Substitutions in a nanobody against the metalloprotease SPCC1442.07c

The target was the ubiquitin and WLM domain-containing metalloprotease SPCC1442.07c of Schizosaccharomyces pombe.

Target sequence, possibly a single domain of the protein: GSIYTFNELVVLDYPHKDRALRYLERLRDDTGIKKIMDSHRWTVPLLSEMDPAEHTRHDSKTLGLNHNQGAHIELRLRTDRYDGFRDYKTVKSTLIHQLTHNVHGEHDSSFWELFRQLTKEADAADLL

Starting nanobody, numbered sequentially along the chain: QVQLQESGGGLVQAGGSLRLSCAASGSTDRIKSIGWYRQAPGKQRELVAVILYGKLVYADSVKGRFTISRDNAKNTVYLQMDSLRPEDTAVYYCNADLRSPDGPDYWGQGTQVTVSS

Modelled complex:
């Protein structure tokens, strides 16, 4: 398979962890995500579930993090009740947001331009 | 801020062992994950082993041969590398991710591991 992918998928030891793992696998195998990873030649060594008990510095609405320009991306998969999962389209959009941080660290105009471009590329791949 | 200092790299024959050390100093109480990535010439950087929220994570290629461990009193993470193979040849980087989303992540300068056949 393509080397432009997510190499290790890690979930935490919470109820329904098999579903959490399948969620990450669905994102890895998503046609749109695969297309933008291939097009931009991105490899992410570690994609993990964000600990639902871990707090952001400021609120519980932080949905993703990108560490070290894509060496490790975290995604919040679970709702505040821990037994439910967030909407796929929202989590996929969060992943694209985190992939944009591979190139732009700050949320400046260049970041948002790339984010919009990647979203369009992923959407186009889904329609084909 | 966190500073990372690697040591223990070197030249070793296939089948041999090395132990890498990564000493962390500074504001180490905020570390979410710490561990090792490696990069061979012409290849993408890849995960080797990390401790993430206390869980040990290994790349498939090193499972059973490498062991990551942490001495909290010394703020030091170790990578015991046994049964080394020529394909393990790479620069090994210690990496720490912090809980703070605003702070930069930290890398050591890297230590060369060369496994001769």
């Amino acid at each position: 398979g393509s080397i432009y992918t997510f190499n290790e998928l890690v979930v935490l030891d919470y109820p329904h962890k098999d579903r959490a793992l399948r969620y990450l696998e669905r994102l890895r195998d998503d046609t749109g995500i695969k297309k933008i990873m291939d097009s931009h030649r991105w490899t992410v060594p570690l994609l993990s579930e964000m600990d639902p008990a871990e707090h952001t510095r400021h609120d519980s609405k932080t949905l993703g993090l990108n560490h070290n320009q894509g060496a490790h991306i975290e995604l919040r998969l679970r709702t505040d009740r821990y037994d439910g999962f967030r909407d796929y389209k929202t989590v996929k959009s969060t992943l694209i947001h985190q992939l944009t941080h591979n190139v732009h660290g700050e949320h400046d105009s260049s970041f948002w331009e790339l984010f919009r471009q990647l979203t369009k590329e992923a959407d186009a791949a889904d329609l084909l | 801020q966190v500073q990372l200092q690697e040591s223990g790299g070197g030249l070793v024959q296939a089948g041999g062992s090395l132990r890498l050390s990564c000493a962390a100093s500074g504001s180490t109480d905020r570390i979410k994950s710490i561990g090792w990535y490696r990069q061979a010439p012409g290849k993408q950087r890849e995960l080797v082993a990390v401790i993430l929220y206390g869980k040990l994570v290994y790349a498939d290629s090193v499972k059973g041969r490498f062991t990551i461990s942490r001495d909290n009193a010394k703020n030091t993470v170790y990578l015991q590398m046994d049964s080394l193979r020529p394909e393990d040849t790479a620069v090994y980087y210690c990496n720490a991710d912090l809980r703070s989303p605003d702070g930069p992540d930290y890398w050591g300068q890297g230590t060369q591991v060369t496994v001769s056949s």

All structures described here were computer models, and every binding outcome was a prediction drawn from them, not a measurement.

The first mutant carried Pro101Leu in the binder's CDR3, where proline rested against the target's Leu65. It ranked level with the starting design, which remained the reference, the best design so far. Leucine kept that contact and also reached the target's Thr56 and Thr62, but touching more surface brought no predicted benefit.

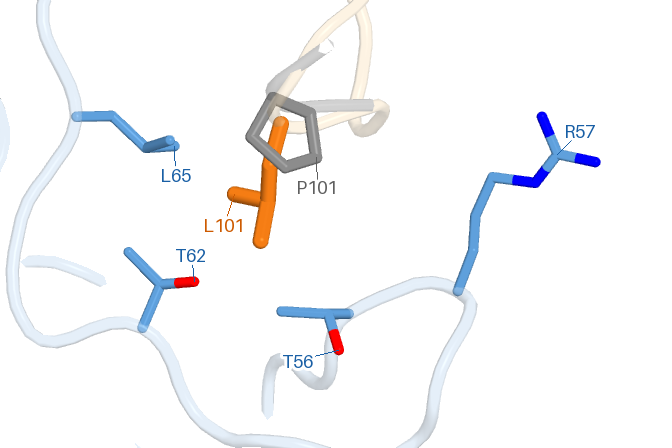
Pro101Leu beside target Thr56, Arg57, Thr62 and Leu65, with the old side chain in gray, the new one in orange and target residues in blue. Each close-up shows one of several predicted models, with close polar atoms joined by dashes; the description keeps to bonds found in a majority of the models.

Asp105Thr altered a CDR3 aspartate that lay against the target's His67 and Asn68, hydrogen bonding to His67 and to the backbone of Asn68. Predicted binding was essentially unchanged, and the reference stayed. Threonine kept the bond to His67 and the packing on Asn68, while the backbone of binder Gly103 gained a bond to His67. A small polar group apparently served as well as a charged one.

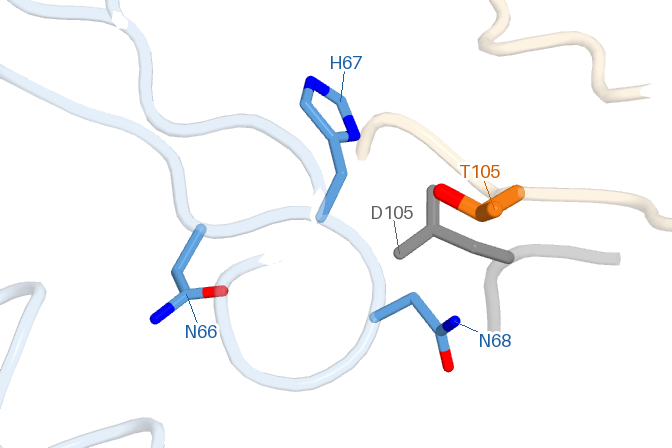
Asp105Thr with target Asn66, His67 and Asn68.

In CDR2, Leu52Ile replaced a leucine that touched the target's His72. This mutant also tied with the reference and was not kept. Isoleucine leaned on target Leu46 instead, and small gains and losses appeared elsewhere. The two hydrophobic isomers seemed to trade one contact for another of similar worth.

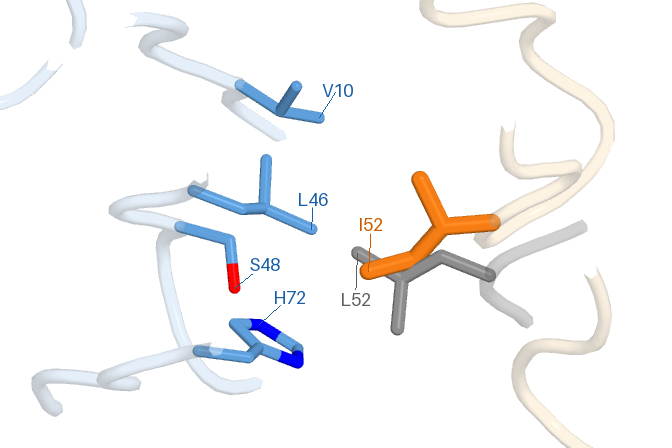
Leu52Ile with target Val10, Leu46, Ser48 and His72.

Asp105Leu returned to the aspartate that hydrogen bonded to the target's His67 and Asn68. The modelled interaction got weaker, so the aspartate stayed. Leucine touched His67, but its side chain could not form hydrogen bonds, a likely cost on this polar patch. Binder Asp97 also lost its bond to target His72 and sat near the like charge of target Glu74.

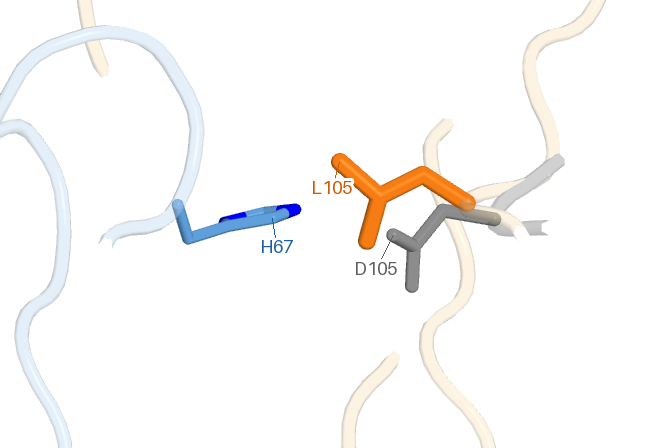
Asp105Leu with target His67, the old binder superimposed on the new pose.

Asp105Phe put an aromatic ring in place of the same aspartate beside target His67 and Asn68. The result was a poorer predicted binder, and it was set aside. Phenylalanine only grazed those residues, and binder Asp97 again lost its bond to His72 and lay near Glu74. Together with the threonine and leucine mutants, this suggested that hydrogen bonding mattered more at position 105 than hydrophobic bulk.

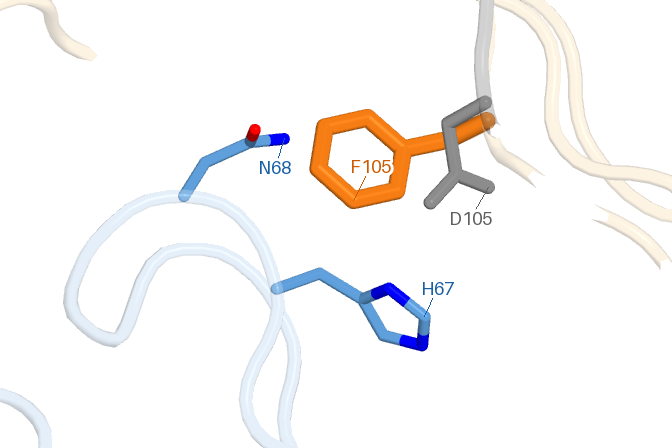
Asp105Phe with target His67 and Asn68, the old binder overlaid on the new pose.

Tyr53Val shortened a CDR2 residue that packed against the target's Asp51 and Glu54 and hydrogen bonded to its Glu74. The ranking hardly moved, and the reference was retained. Valine made no lasting contact with the target, so the tyrosine's interactions in this pose were perhaps worth less than they looked.

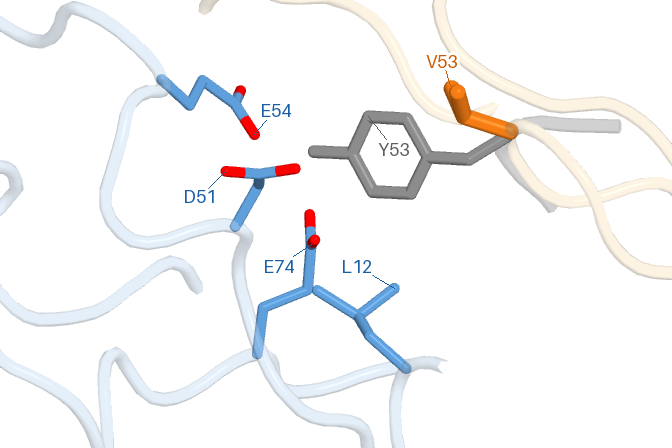
Tyr53Val with target Leu12, Asp51, Glu54 and Glu74.

Leu98Asn changed a CDR3 leucine that only brushed the target's His67. The modelled interaction was about as strong as before, and the substitution was not adopted. Asparagine was just as peripheral, which probably explained why a switch from hydrophobic to polar mattered so little.

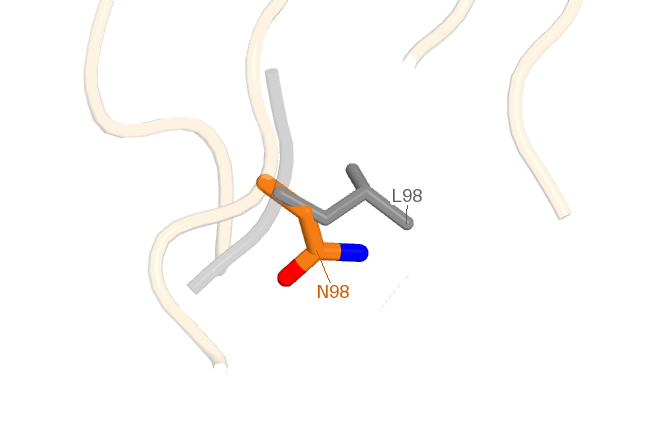
Leu98Asn, with no target residue near enough to draw.

Val57Ser replaced a CDR2 valine that sat against the target's Val10. This substitution was expected to reduce affinity and was dropped. Serine scarcely reached Val10. Being smaller and polar, it probably gave up a useful hydrophobic contact with this target strand.

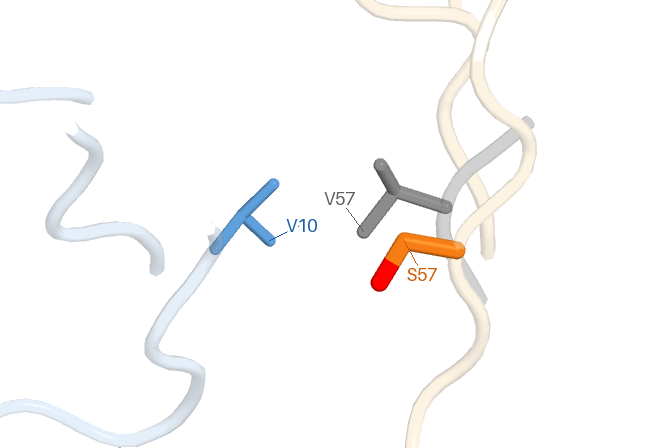
Val57Ser with target Val10.

In CDR1, Lys32Tyr exchanged a lysine that lay against the target's Glu74 and formed a salt bridge with it. The mutant ranked lower, and lysine remained. Tyrosine packed against and hydrogen bonded to both target His67 and Glu74, yet these neutral contacts apparently could not replace a positive charge beside an acidic surface.

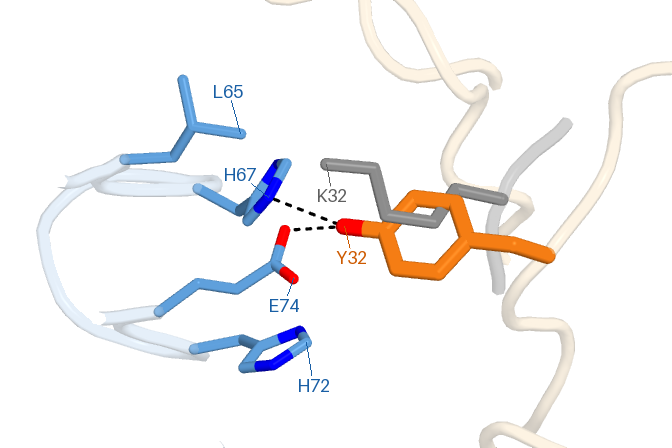
Lys32Tyr with target Leu65, His67, His72 and Glu74.

Asp29Tyr altered a CDR1 aspartate that had no stable contact with the target. The mutant was a better predicted binder and became the reference. Tyrosine made no stable contact either. Elsewhere, binder Arg45 came to rest on target Ala71, and binder Leu52 left target His72. The contacts did not explain the gain, although removing a negative charge may have helped against an acidic target surface.

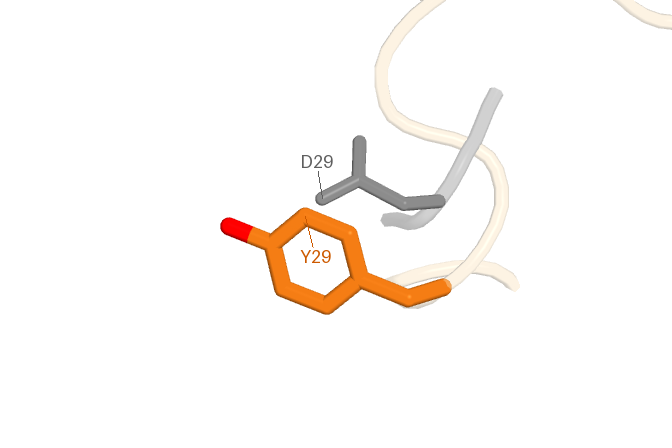
Asp29Tyr, with no target residue close enough to be shown.

On this new reference, Asp97Leu replaced a CDR3 aspartate that packed against the target's His67 and hydrogen bonded to its His72. The modelled interaction got stronger, and Leu97 was carried forward with Tyr29. Leucine kept the His67 contact without the hydrogen bond, and the binder shifted its pose. In the framework, binder Tyr37 lost its contact with target Pro45 and its bond to the Ala71 backbone, and bonded to Asn68 instead, while binder Gln44 moved from target Thr43 to a hydrogen bond with Gln69. Removing an acid from the neighbourhood of target Glu74 was a plausible cause, though its effect could not be separated from that of the new pose.

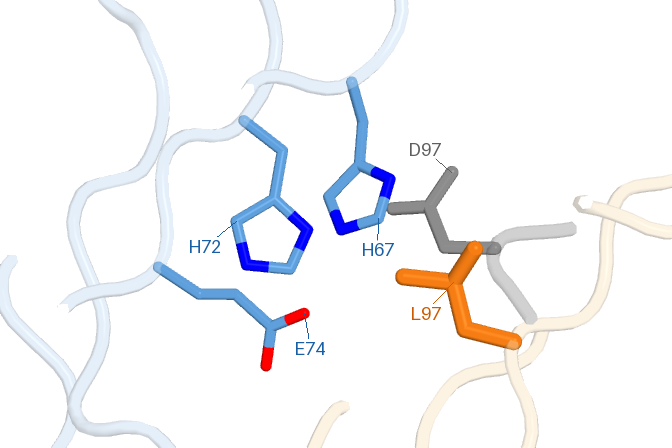
Asp97Leu with target His67, His72 and Glu74.

Asp105Gln came next, at an aspartate that in the shifted pose made only glancing contact with the target's His67 and Asn68. It was expected to enhance affinity, and the mutant took over as the reference. Glutamine hydrogen bonded to Asn68, although binder Arg99 lost a salt bridge to target Asp51 and binder Pro101 lost contact with target Glu54. The longer, neutral amide probably reached a partner that aspartate no longer could. This fitted the earlier preference for polar side chains here, though those mutants were built on a different reference.

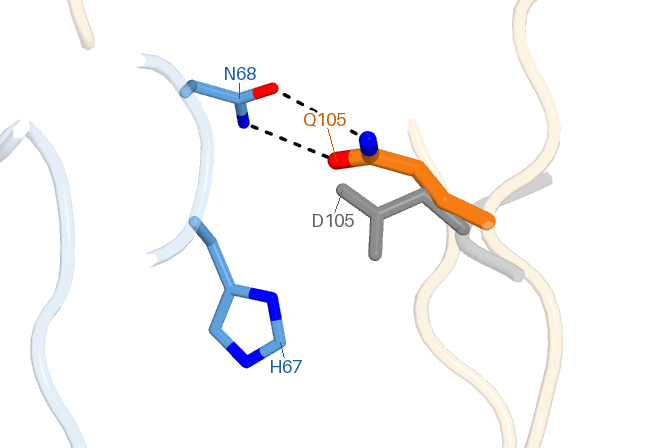
Asp105Gln with target His67 and Asn68.

Leu97Glu replaced the binder leucine that rested on the target's His67. The mutant ranked far lower, and the reference stood. Glutamate kept the His67 contact and restored a hydrogen bond to target His72, but it placed a negative charge close to target Glu74, and binder Gln44 lost its bond to Gln69. Repulsion most likely outweighed the restored bond. Both acids tried at position 97 bonded to His72, and both ranked below leucine.

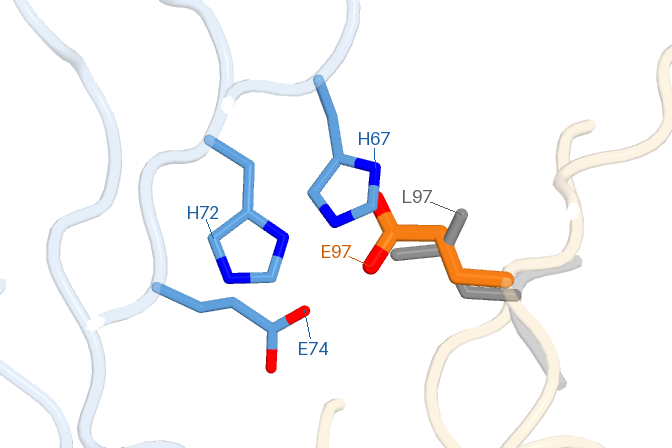
Leu97Glu with target His67, His72 and Glu74.

Tyr53Gly removed the CDR2 side chain that by then lay against the target's Leu12. Predicted binding weakened, so tyrosine was kept. Glycine made no persistent contact, and binder Leu47 lost its packing on target Leu46. Valine had also lacked contacts here, with no penalty in the earlier pose. The tyrosine may have mattered more after the shift, or glycine may have made the loop too flexible.

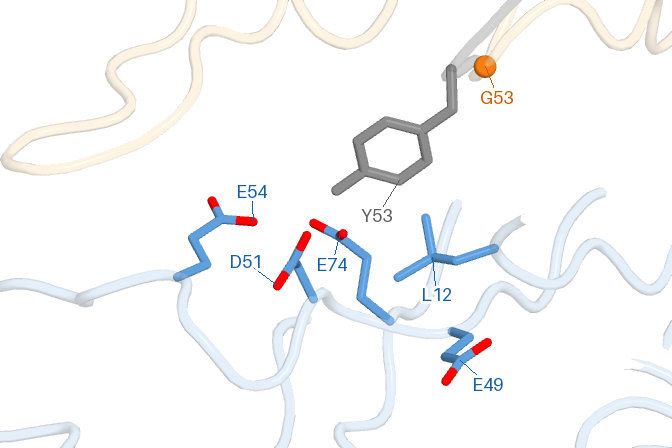
Tyr53Gly with target Leu12, Glu49, Asp51, Glu54 and Glu74.

Val57Tyr enlarged the CDR2 valine, which now packed against the target's Glu8 and Leu46. This gave a poorer predicted binder and was not retained. Tyrosine touched the same residues, while binder Gln44 lost its bond to target Gln69. The local contacts offered no clear explanation, but the larger ring may have disturbed how the binder sat. Valine had now outranked both a smaller and a larger replacement.

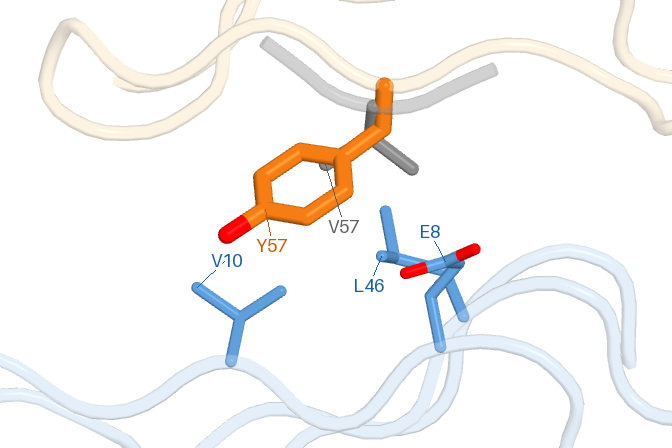
Val57Tyr with target Glu8, Val10 and Leu46.

The best design overall combined Asp29Tyr, Asp97Leu and Asp105Gln. It ranked far higher than the starting nanobody, and its interface was predicted with confidence.

Final sequence: QVQLQESGGGLVQAGGSLRLSCAASGSTYRIKSIGWYRQAPGKQRELVAVILYGKLVYADSVKGRFTISRDNAKNTVYLQMDSLRPEDTAVYYCNALLRSPDGPQYWGQGTQVTVSS

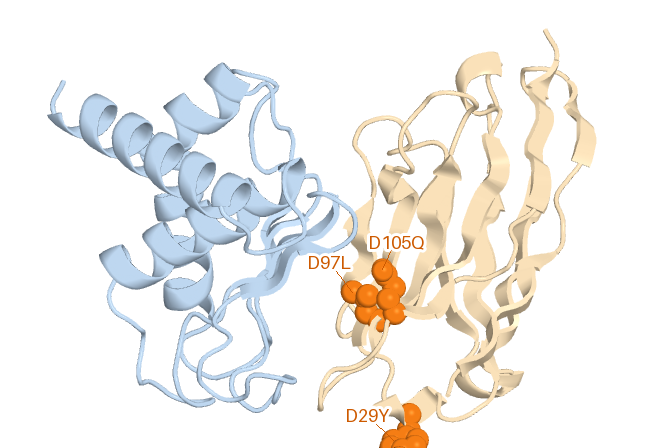
The whole final complex, with the target in pale blue, the binder in pale orange and the side chains that differ from the start as orange spheres.

Against this target, the predictions favored a binder with less negative charge, since every retained substitution removed an aspartate. They favored a positive side chain at binder position 32, where lysine finally paired with target Glu54 and Glu74, an uncharged one such as leucine at 97 against His67, and a polar one at 105, best of all glutamine bonded to Asn68. Tyrosine was preferred to aspartate at 29 for unclear reasons.

In CDR2, the models favored a compact hydrophobic residue at 57 and retaining a side chain at 53, where tyrosine met target Leu12. Binder Leu52 covered target Val10, Leu46 and His72, and Lys55 bonded to the Val11 backbone. Untested framework contacts completed the interface: binder Tyr37 and Trp107 at target Asn68, Gln44 at Gln69, Leu47 at Leu46, and Lys63 at Glu8, which also lay near the like charge of binder Asp60. The predictions argued most strongly against an acid at 97, and also against large hydrophobic residues at 105, serine or tyrosine at 57, glycine at 53, and trading the charge at 32 for tyrosine.